# Side chains at the interface of a minibinder and RaiA

Let's begin with a tyrosine. It sat on a helix of our target, the bacterial ribosome-associated translation inhibitor RaiA, with charged residues to one side and nonpolar ones to the other. Facing it was a helical minibinder of 88 residues.

The target: MQVPLEITFRGLPHSDAVEGKIREKTAKLEQLCDSIISCKVVVEAEHHHQHQGNLFHVRIDLSVPQKQIVVSRDHHDKQAHEDVYVALRDAFDAAKRQLEAYIHR

The starting binder: PSPEEIEALKKKARRMEKVYDKMDREQDKLNLVELRLEMLIHKAKKESPVLFKKYTKAYKAQKKVIDRYDAKFQRFNNRLEAVKKKIQ

Folding the sequences together gives this model.
Amino acid sequence: MQVPLEITFRGLPHSDAVEGKIREKTAKLEQLCDSIISCKVVVEAEHHHQHQGNLFHVRIDLSVPQKQIVVSRDHHDKQAHEDVYVALRDAFDAAKRQLEAYIHR
Amino acid sequence: PSPEEIEALKKKARRMEKVYDKMDREQDKLNLVELRLEMLIHKAKKESPVLFKKYTKAYKAQKKVIDRYDAKFQRFNNRLEAVKKKIQ
Repeated sequence: MQVPLEITFRGLPHSDAVEGKIREKTAKLEQLCDSIISCKVVVEAEHHHQHQGNLFHVRIDLSVPQKQIVVSRDHHDKQAHEDVYVALRDAFDAAKRQLEAYIHR
Repeated sequence: PSPEEIEALKKKARRMEKVYDKMDREQDKLNLVELRLEMLIHKAKKESPVLFKKYTKAYKAQKKVIDRYDAKFQRFNNRLEAVKKKIQ
């Protein structure tokens, strides 16, 4: 990983599997765009007494020249909220789409 | 390499990327089971020795499944990266 990457876990313990997935997906973005300045990823678990488990939120701040791409996970799908890996995939797919738009502007 | 060879390699890489995505999604499913077991173990640790032992056994079995799958996925990814290097 040549791009500075900051990963923060809130409301859940550190997970090597989640961190490894974030690093892999960030590396895939770096393959698309060699001008990425930095990446920050926040994974947050929120206890929801109407659910039997946590809901997960993923935020990605991707800094590129003259722009910061910000992805905050929209919670339209409750199954995606309860599965951290779906939350990650959805967030990184959104970041990829925004990065592609930035590249081709 | 010739333009025809490069195009063939690009086509192969595109097919392999589809398989990569399928394997990546399966890895996520396996890892989610592990995460849920970790959370169940954490909860059971202070509340139920019986459930703690049960979930710990399941966690160890799941970890073996994950380790085996990760090795398979890594071998596939190594092959995909080798194809990509031939294009560059």

All structures and effects here were computed, and none was measured by experiment. Each variant was made from the best design so far, which I'll call the template.

## 1. E81K

We start on the binder's second helix, where Glu81 only grazed the target's Gln31. The E81K substitution enhanced predicted affinity for the target, and it became the template.

The lysine found no lasting partner, so the benefit was probably indirect. The binder's Leu35 settled against the target's Leu12 and Phe56, and its Lys84 was no longer near the like-charged target Lys28, although some other contacts were lost.

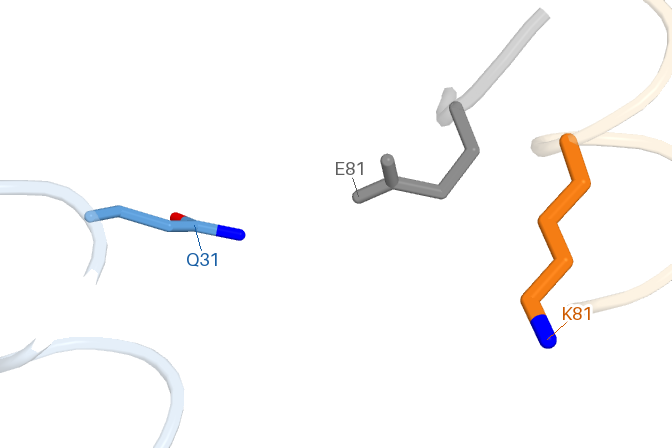
E81K near the target's Gln31, with the old side chain in gray, the new one in orange and the target in blue. Here and below, any dashes link polar atoms that lie close in one sampled model; the description keeps to bonds found in a majority of the models.

## 2. D24W/Q27W/L32N

On the binder's first helix, Asp24 formed a salt bridge with the target's Lys21, Gln27 hydrogen-bonded to that same lysine, and Leu32 rested on the target's Asp83 and Tyr85, our opening tyrosine. Once D24W/Q27W/L32N was introduced, the modelled interaction weakened sharply.

The binder could not be placed reliably. Two bulky rings may have crowded the lysine, but I can't separate the three swaps.

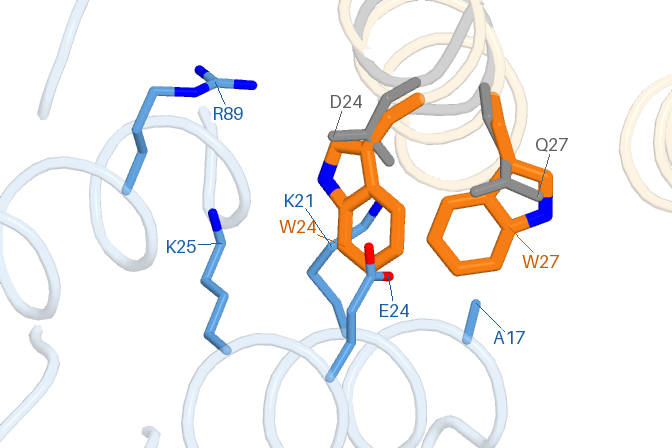
D24W and Q27W laid onto the template's pose, near the target's Lys21, Glu24, Lys25 and Arg89.

## 3. R25W/D28E/M39T

The binder's Arg25 lay against the target's Arg89, while its Asp28 paired with target Lys21 and Arg89 and touched Tyr85. Its Met39 covered the target's Leu12, Pro13, Asn54 and Phe56. What R25W/D28E/M39T did, basically, was cut predicted binding severely.

No trustworthy complex emerged. Threonine may have been too short to cover methionine's patch, though either other swap could have been responsible.

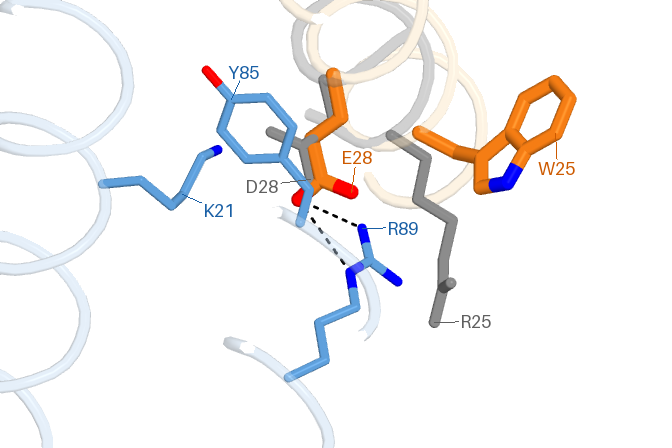
D28E and R25W with the target's Lys21, Tyr85 and Arg89.

## 4. D24P

Here the binder's Asp24, paired with the target's Lys21 and close to the target's Glu24, changed alone. The D24P substitution greatly reduced computed affinity.

The binding geometry was left uncertain. Proline carries no charge and lacks the backbone hydrogen a helix needs, so it plausibly cost both the salt bridge and the local shape.

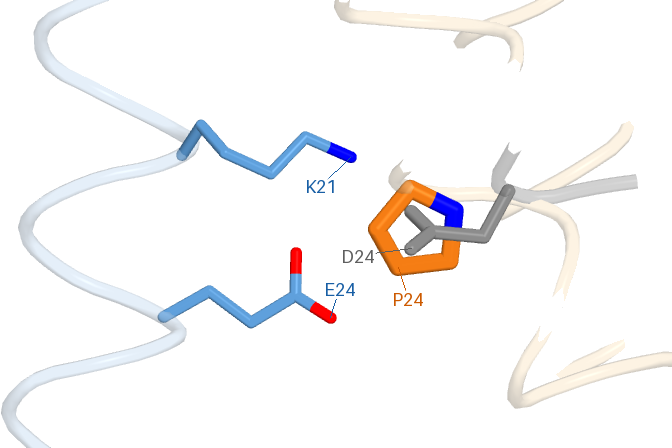
D24P overlaid on the template's pose, beside the target's Lys21 and Glu24.

## 5. D24R/L32K/M39I

These swaps spanned the interface, from the binder's Asp24 at target Lys21, through its Leu32 at target Tyr85, to its Met39 by target Pro13. With D24R/L32K/M39I in place, the predicted interaction became far weaker.

There was no dependable structure to inspect. New positive charges would presumably suit this lysine- and arginine-bearing surface poorly, but no swap was isolated.

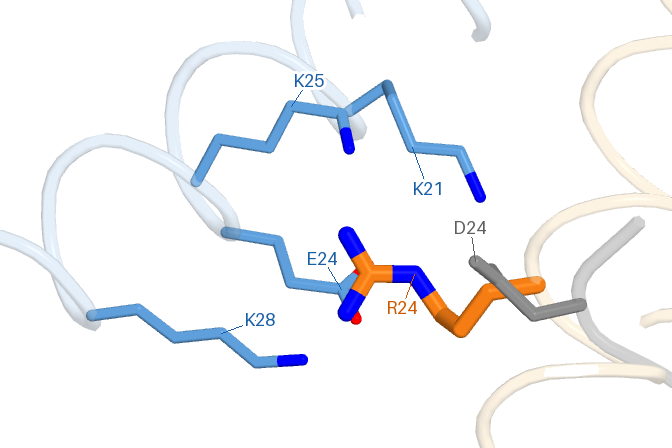
D24R laid onto the template's pose, with the target's Lys21, Glu24, Lys25 and Lys28.

## 6. L35W

Now consider the binder's Leu35, nestled among the target's Leu12, Phe56 and Val84. What L35W did was reduce predicted binding.

Tryptophan kept Phe56 and Val84 but lost Leu12, and the binder's Leu32 came away from the target's Tyr85. Salt bridges gained with target Lys25 and Lys28 did not compensate. The double ring was probably too large to sit here without disturbing its neighbours.

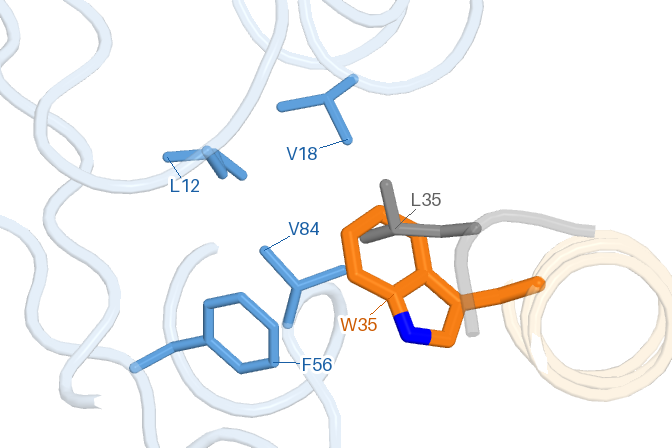
L35W among the target's Leu12, Val18, Phe56 and Val84.

## 7. D24Y

This variant put tyrosine in place of the binder's Asp24, the partner of the target's Lys21. The substitution lowered expected affinity by a wide margin.

No reliable arrangement was found. Removing the acid should have eased repulsion from the target's Glu24, so I infer that the lost salt bridge, the added bulk or both mattered more.

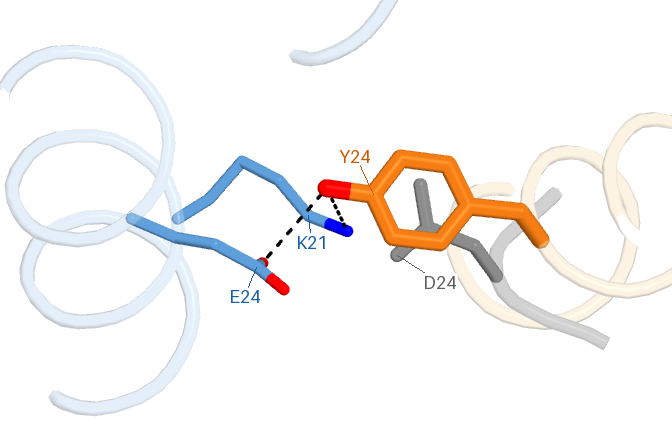
D24Y beside the target's Lys21 and Glu24.

## 8. Q27N/N31S/L32F

The binder's Gln27 hydrogen-bonded to target Lys21, its Asn31 touched target Ala17 and Tyr85, and its Leu32 met target Asp83 and Tyr85. Once Q27N/N31S/L32F went in, the computed interaction weakened drastically.

The new contacts could not be read with confidence. A shortened reach at position 27 or crowding at 32 could explain the result, and I can't exclude the serine.

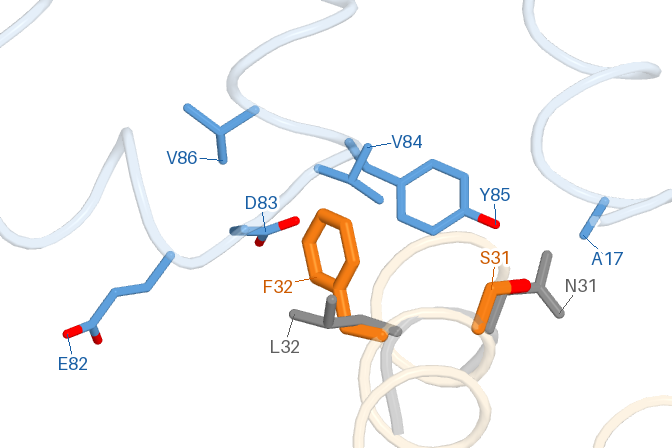
L32F and N31S overlaid on the template's pose, near the target's Ala17, Asp83, Val84 and Tyr85.

## 9. L35F/D70T/K81E

The binder's Leu35 sat against the target's Leu12, Phe56 and Val84, whereas its Asp70 and Lys81 had no regular partners. What L35F/D70T/K81E did, basically, was boost predicted binding. All three swaps entered the template, reversing E81K.

The binder shifted, and its Phe35 kept leucine's contacts while reaching the target's Ser15 and Val18. Its restored Glu81 now paired with target Lys28, and Thr70 just brushed target Glu24. A single ring seemed to fill the patch better than leucine or tryptophan, but the credit belongs to the set.

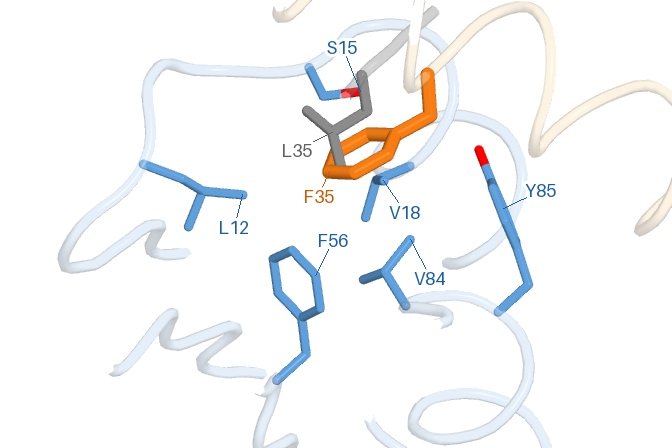
L35F with the target's Leu12, Ser15, Val18, Phe56, Val84 and Tyr85.

## 10. D24W

In this template, the binder's Asp24 formed salt bridges with the target's Lys21, Lys25 and Arg89. The D24W substitution reduced modelled affinity steeply.

The complex could not be settled with any certainty. This swap was thus damaging even without its companions from variant 2, probably because a large neutral ring replaced an acid amid positive charges.

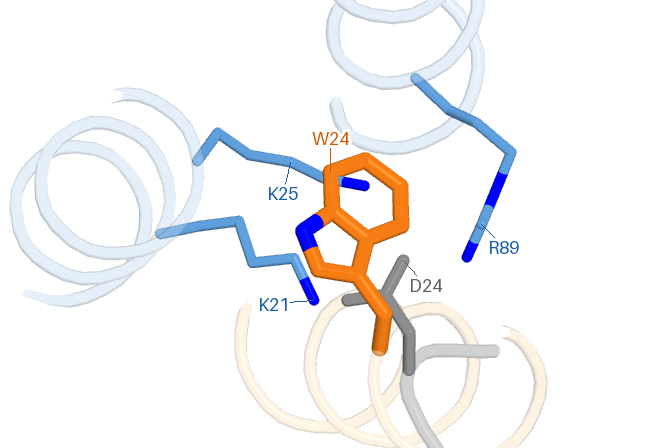
D24W laid onto the template's pose, near the target's Lys21, Lys25 and Arg89.

## 11. D24S/F73Y/E81Q

The binder's Asp24 held that same basic cluster, its Phe73 skimmed the target's Glu24, and its Glu81 paired with the target's Lys28. Once D24S/F73Y/E81Q was introduced, the predicted interaction weakened.

The new Tyr73 hydrogen-bonded to target Glu24, but Ser24 and Gln81 made only glancing contact with target Lys21 and Gln31, respectively. Added hydrogen bonding apparently could not repay the lost salt bridges.

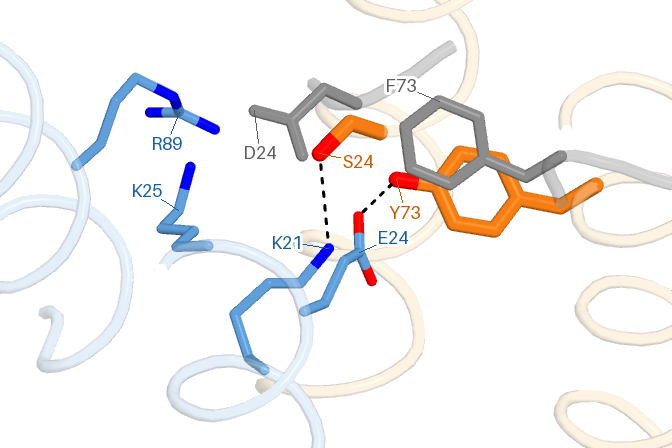
D24S and F73Y with the target's Lys21, Glu24, Lys25 and Arg89.

## 12. N31G

The binder's Asn31 leaned on the target's Tyr85, and this swap removed its side chain altogether. What N31G did was strengthen computed binding, and it was carried forward.

The backbone of Gly31 now hydrogen-bonded to Tyr85. Glycine usually costs a helix some stability, but here it likely made room for the tyrosine's hydroxyl to reach the main chain.

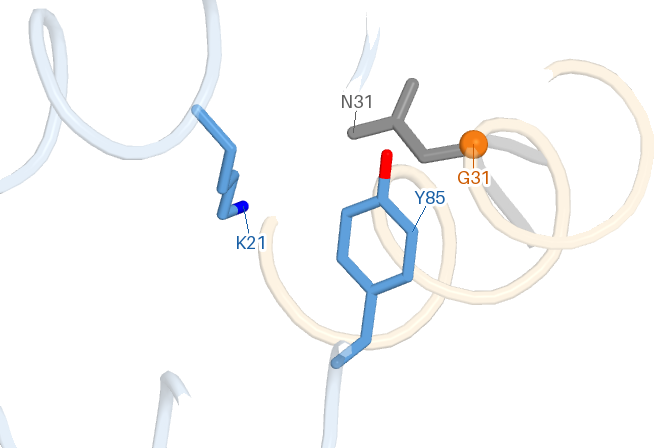
N31G near the target's Lys21 and Tyr85.

## 13. E34M/F35N/T70R

The binder's Glu34 lay on target Ala17, its Phe35 filled the nonpolar patch, and its Thr70 lightly touched target Glu24. The E34M/F35N/T70R substitutions greatly reduced predicted affinity.

Met34 kept the Ala17 contact, Asn35 hydrogen-bonded to the target's Ser15 and Tyr85, and Arg70 paired with the target's Glu24. But the ring's packing was gone, as was the backbone bond from the binder's Gly31. I suspect these losses outweighed the new polar contacts.

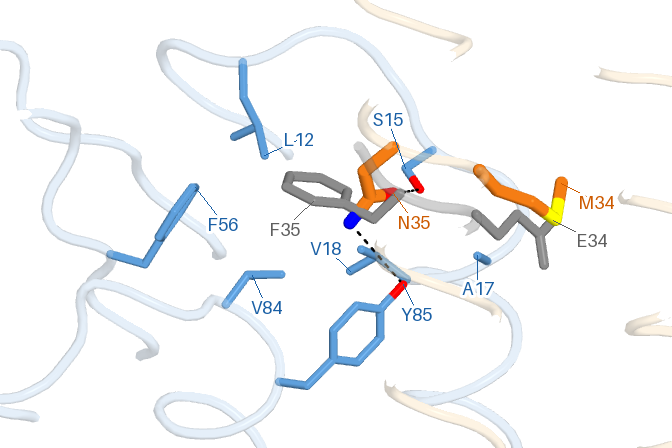
F35N and E34M with the target's Leu12, Ser15, Ala17, Phe56 and Tyr85.

## 14. D28S/I66V/Q74K

The binder's Asp28 bridged to the target's Lys21 and Arg89 and touched Tyr85. Its Ile66 had no stable partner, and its Gln74 hardly reached target Glu24. Once D28S/I66V/Q74K was introduced, the modelled interaction persisted about unaltered, and the template was kept.

Ser28 still touched Tyr85 but made no salt bridges, while Val66 and Lys74 held no steady contact. Asp28's charge therefore seemed dispensable here, which its contacts would not have told you.

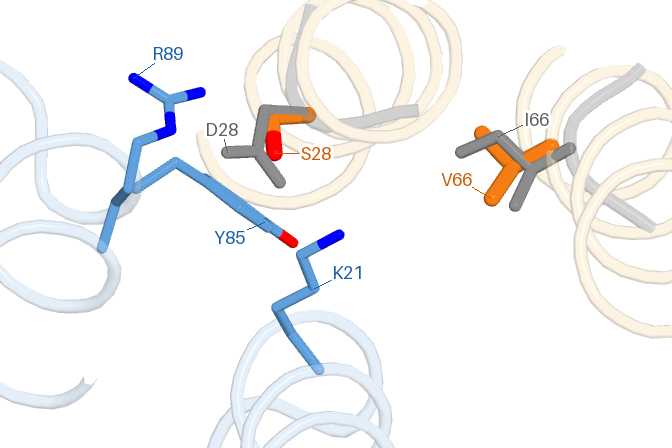
D28S and I66V, shown with the target's Lys21, Tyr85 and Arg89.

## 15. D24L

Leucine is branched much like aspartate, and here it replaced the binder's Asp24, by now paired with the target's Lys21 and Lys25. What D24L did, basically, was reduce expected binding.

Leu24 only brushed the target's Lys21 and Glu24. The penalty was milder than with aromatic rings on earlier templates, suggesting that losing the charge hurt and extra bulk hurt further.

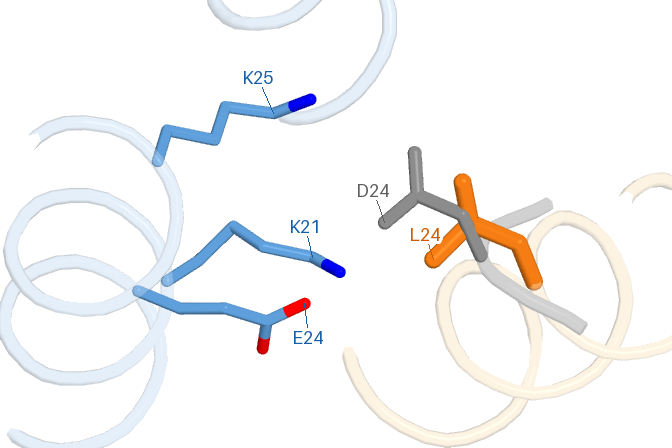
D24L beside the target's Lys21, Glu24 and Lys25.

## 16. Y20K

The binder's Tyr20 lay against the target's Lys28. The Y20K substitution lowered predicted affinity.

Lys20 found no consistent partner, and the binder also lost Asp24's salt bridge to target Lys25 and Asn77's hydrogen bond to target Lys28. A ring can rest along a lysine's hydrocarbon stem, whereas a second lysine was probably repelled.

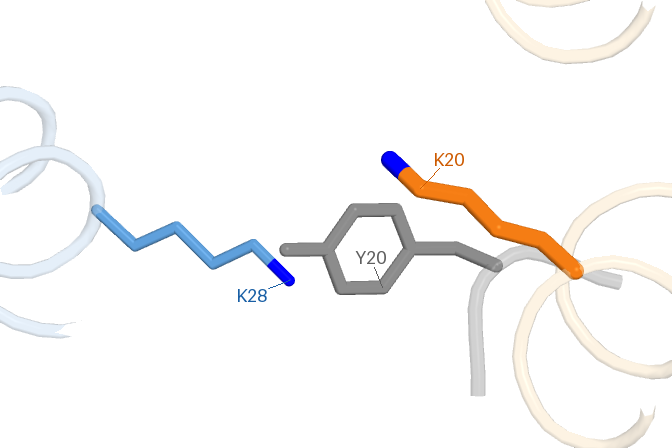
Y20K beside the target's Lys28.

## 17. E34A

The binder's Glu34 rested on the target's Ala17. With E34A introduced, the computed interaction stayed much as it was, and so the template did not change.

Alanine scarcely reached Ala17, while the binder's Asn77 gained a hydrogen bond to the target's Gln31. The glutamate's contact was probably minor, or else its loss was offset.

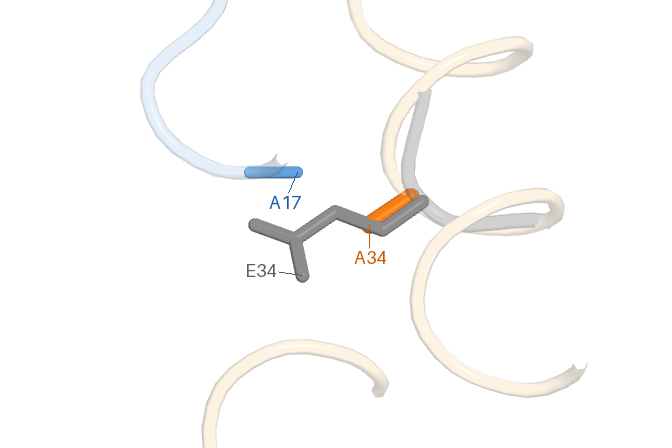
E34A beside the target's Ala17.

## What RaiA asked of a binder

The best design was variant 12. It differed from the start by N31G/L35F/D70T and was predicted to bind far better, with a confidently modelled interface.

The final binder: PSPEEIEALKKKARRMEKVYDKMDREQDKLGLVEFRLEMLIHKAKKESPVLFKKYTKAYKAQKKVIDRYTAKFQRFNNRLEAVKKKIQ

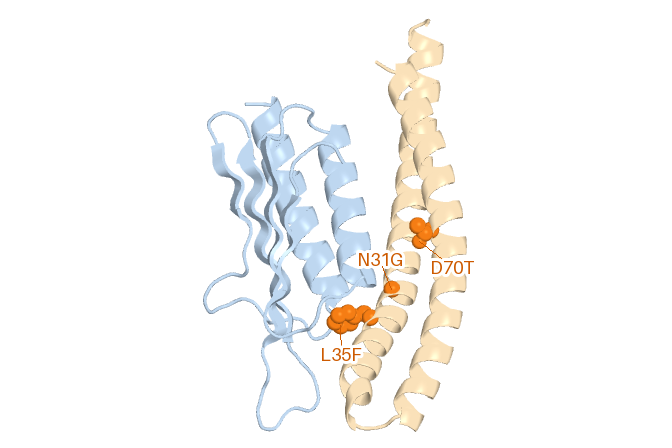
The whole final complex, with the target in pale blue, the binder in pale orange and the side chains that differ from the start as orange spheres.

So what should you take away? On the binder's first helix, the predictions favored aspartate at 24, facing the target's Lys21 and Lys25, and tyrosine at 20, against the target's Lys28. They favored glycine at 31, leaving space for the target's Tyr85. At 35 the best design had phenylalanine, spread over the target's Leu12, Val18, Phe56 and Val84, though that swap was never tested alone.

The binder's Gln27, Leu32 and Met39 looked worth keeping, on the evidence of combined swaps only. Positions 28 and 34 tolerated smaller side chains, and the preferred charge at 81 seemed to depend on context.

The predictions disfavored every replacement tried for the binder's Asp24, especially proline and aromatic rings, along with lysine at 20, tryptophan at 35 and, probably, a small polar residue facing the nonpolar patch.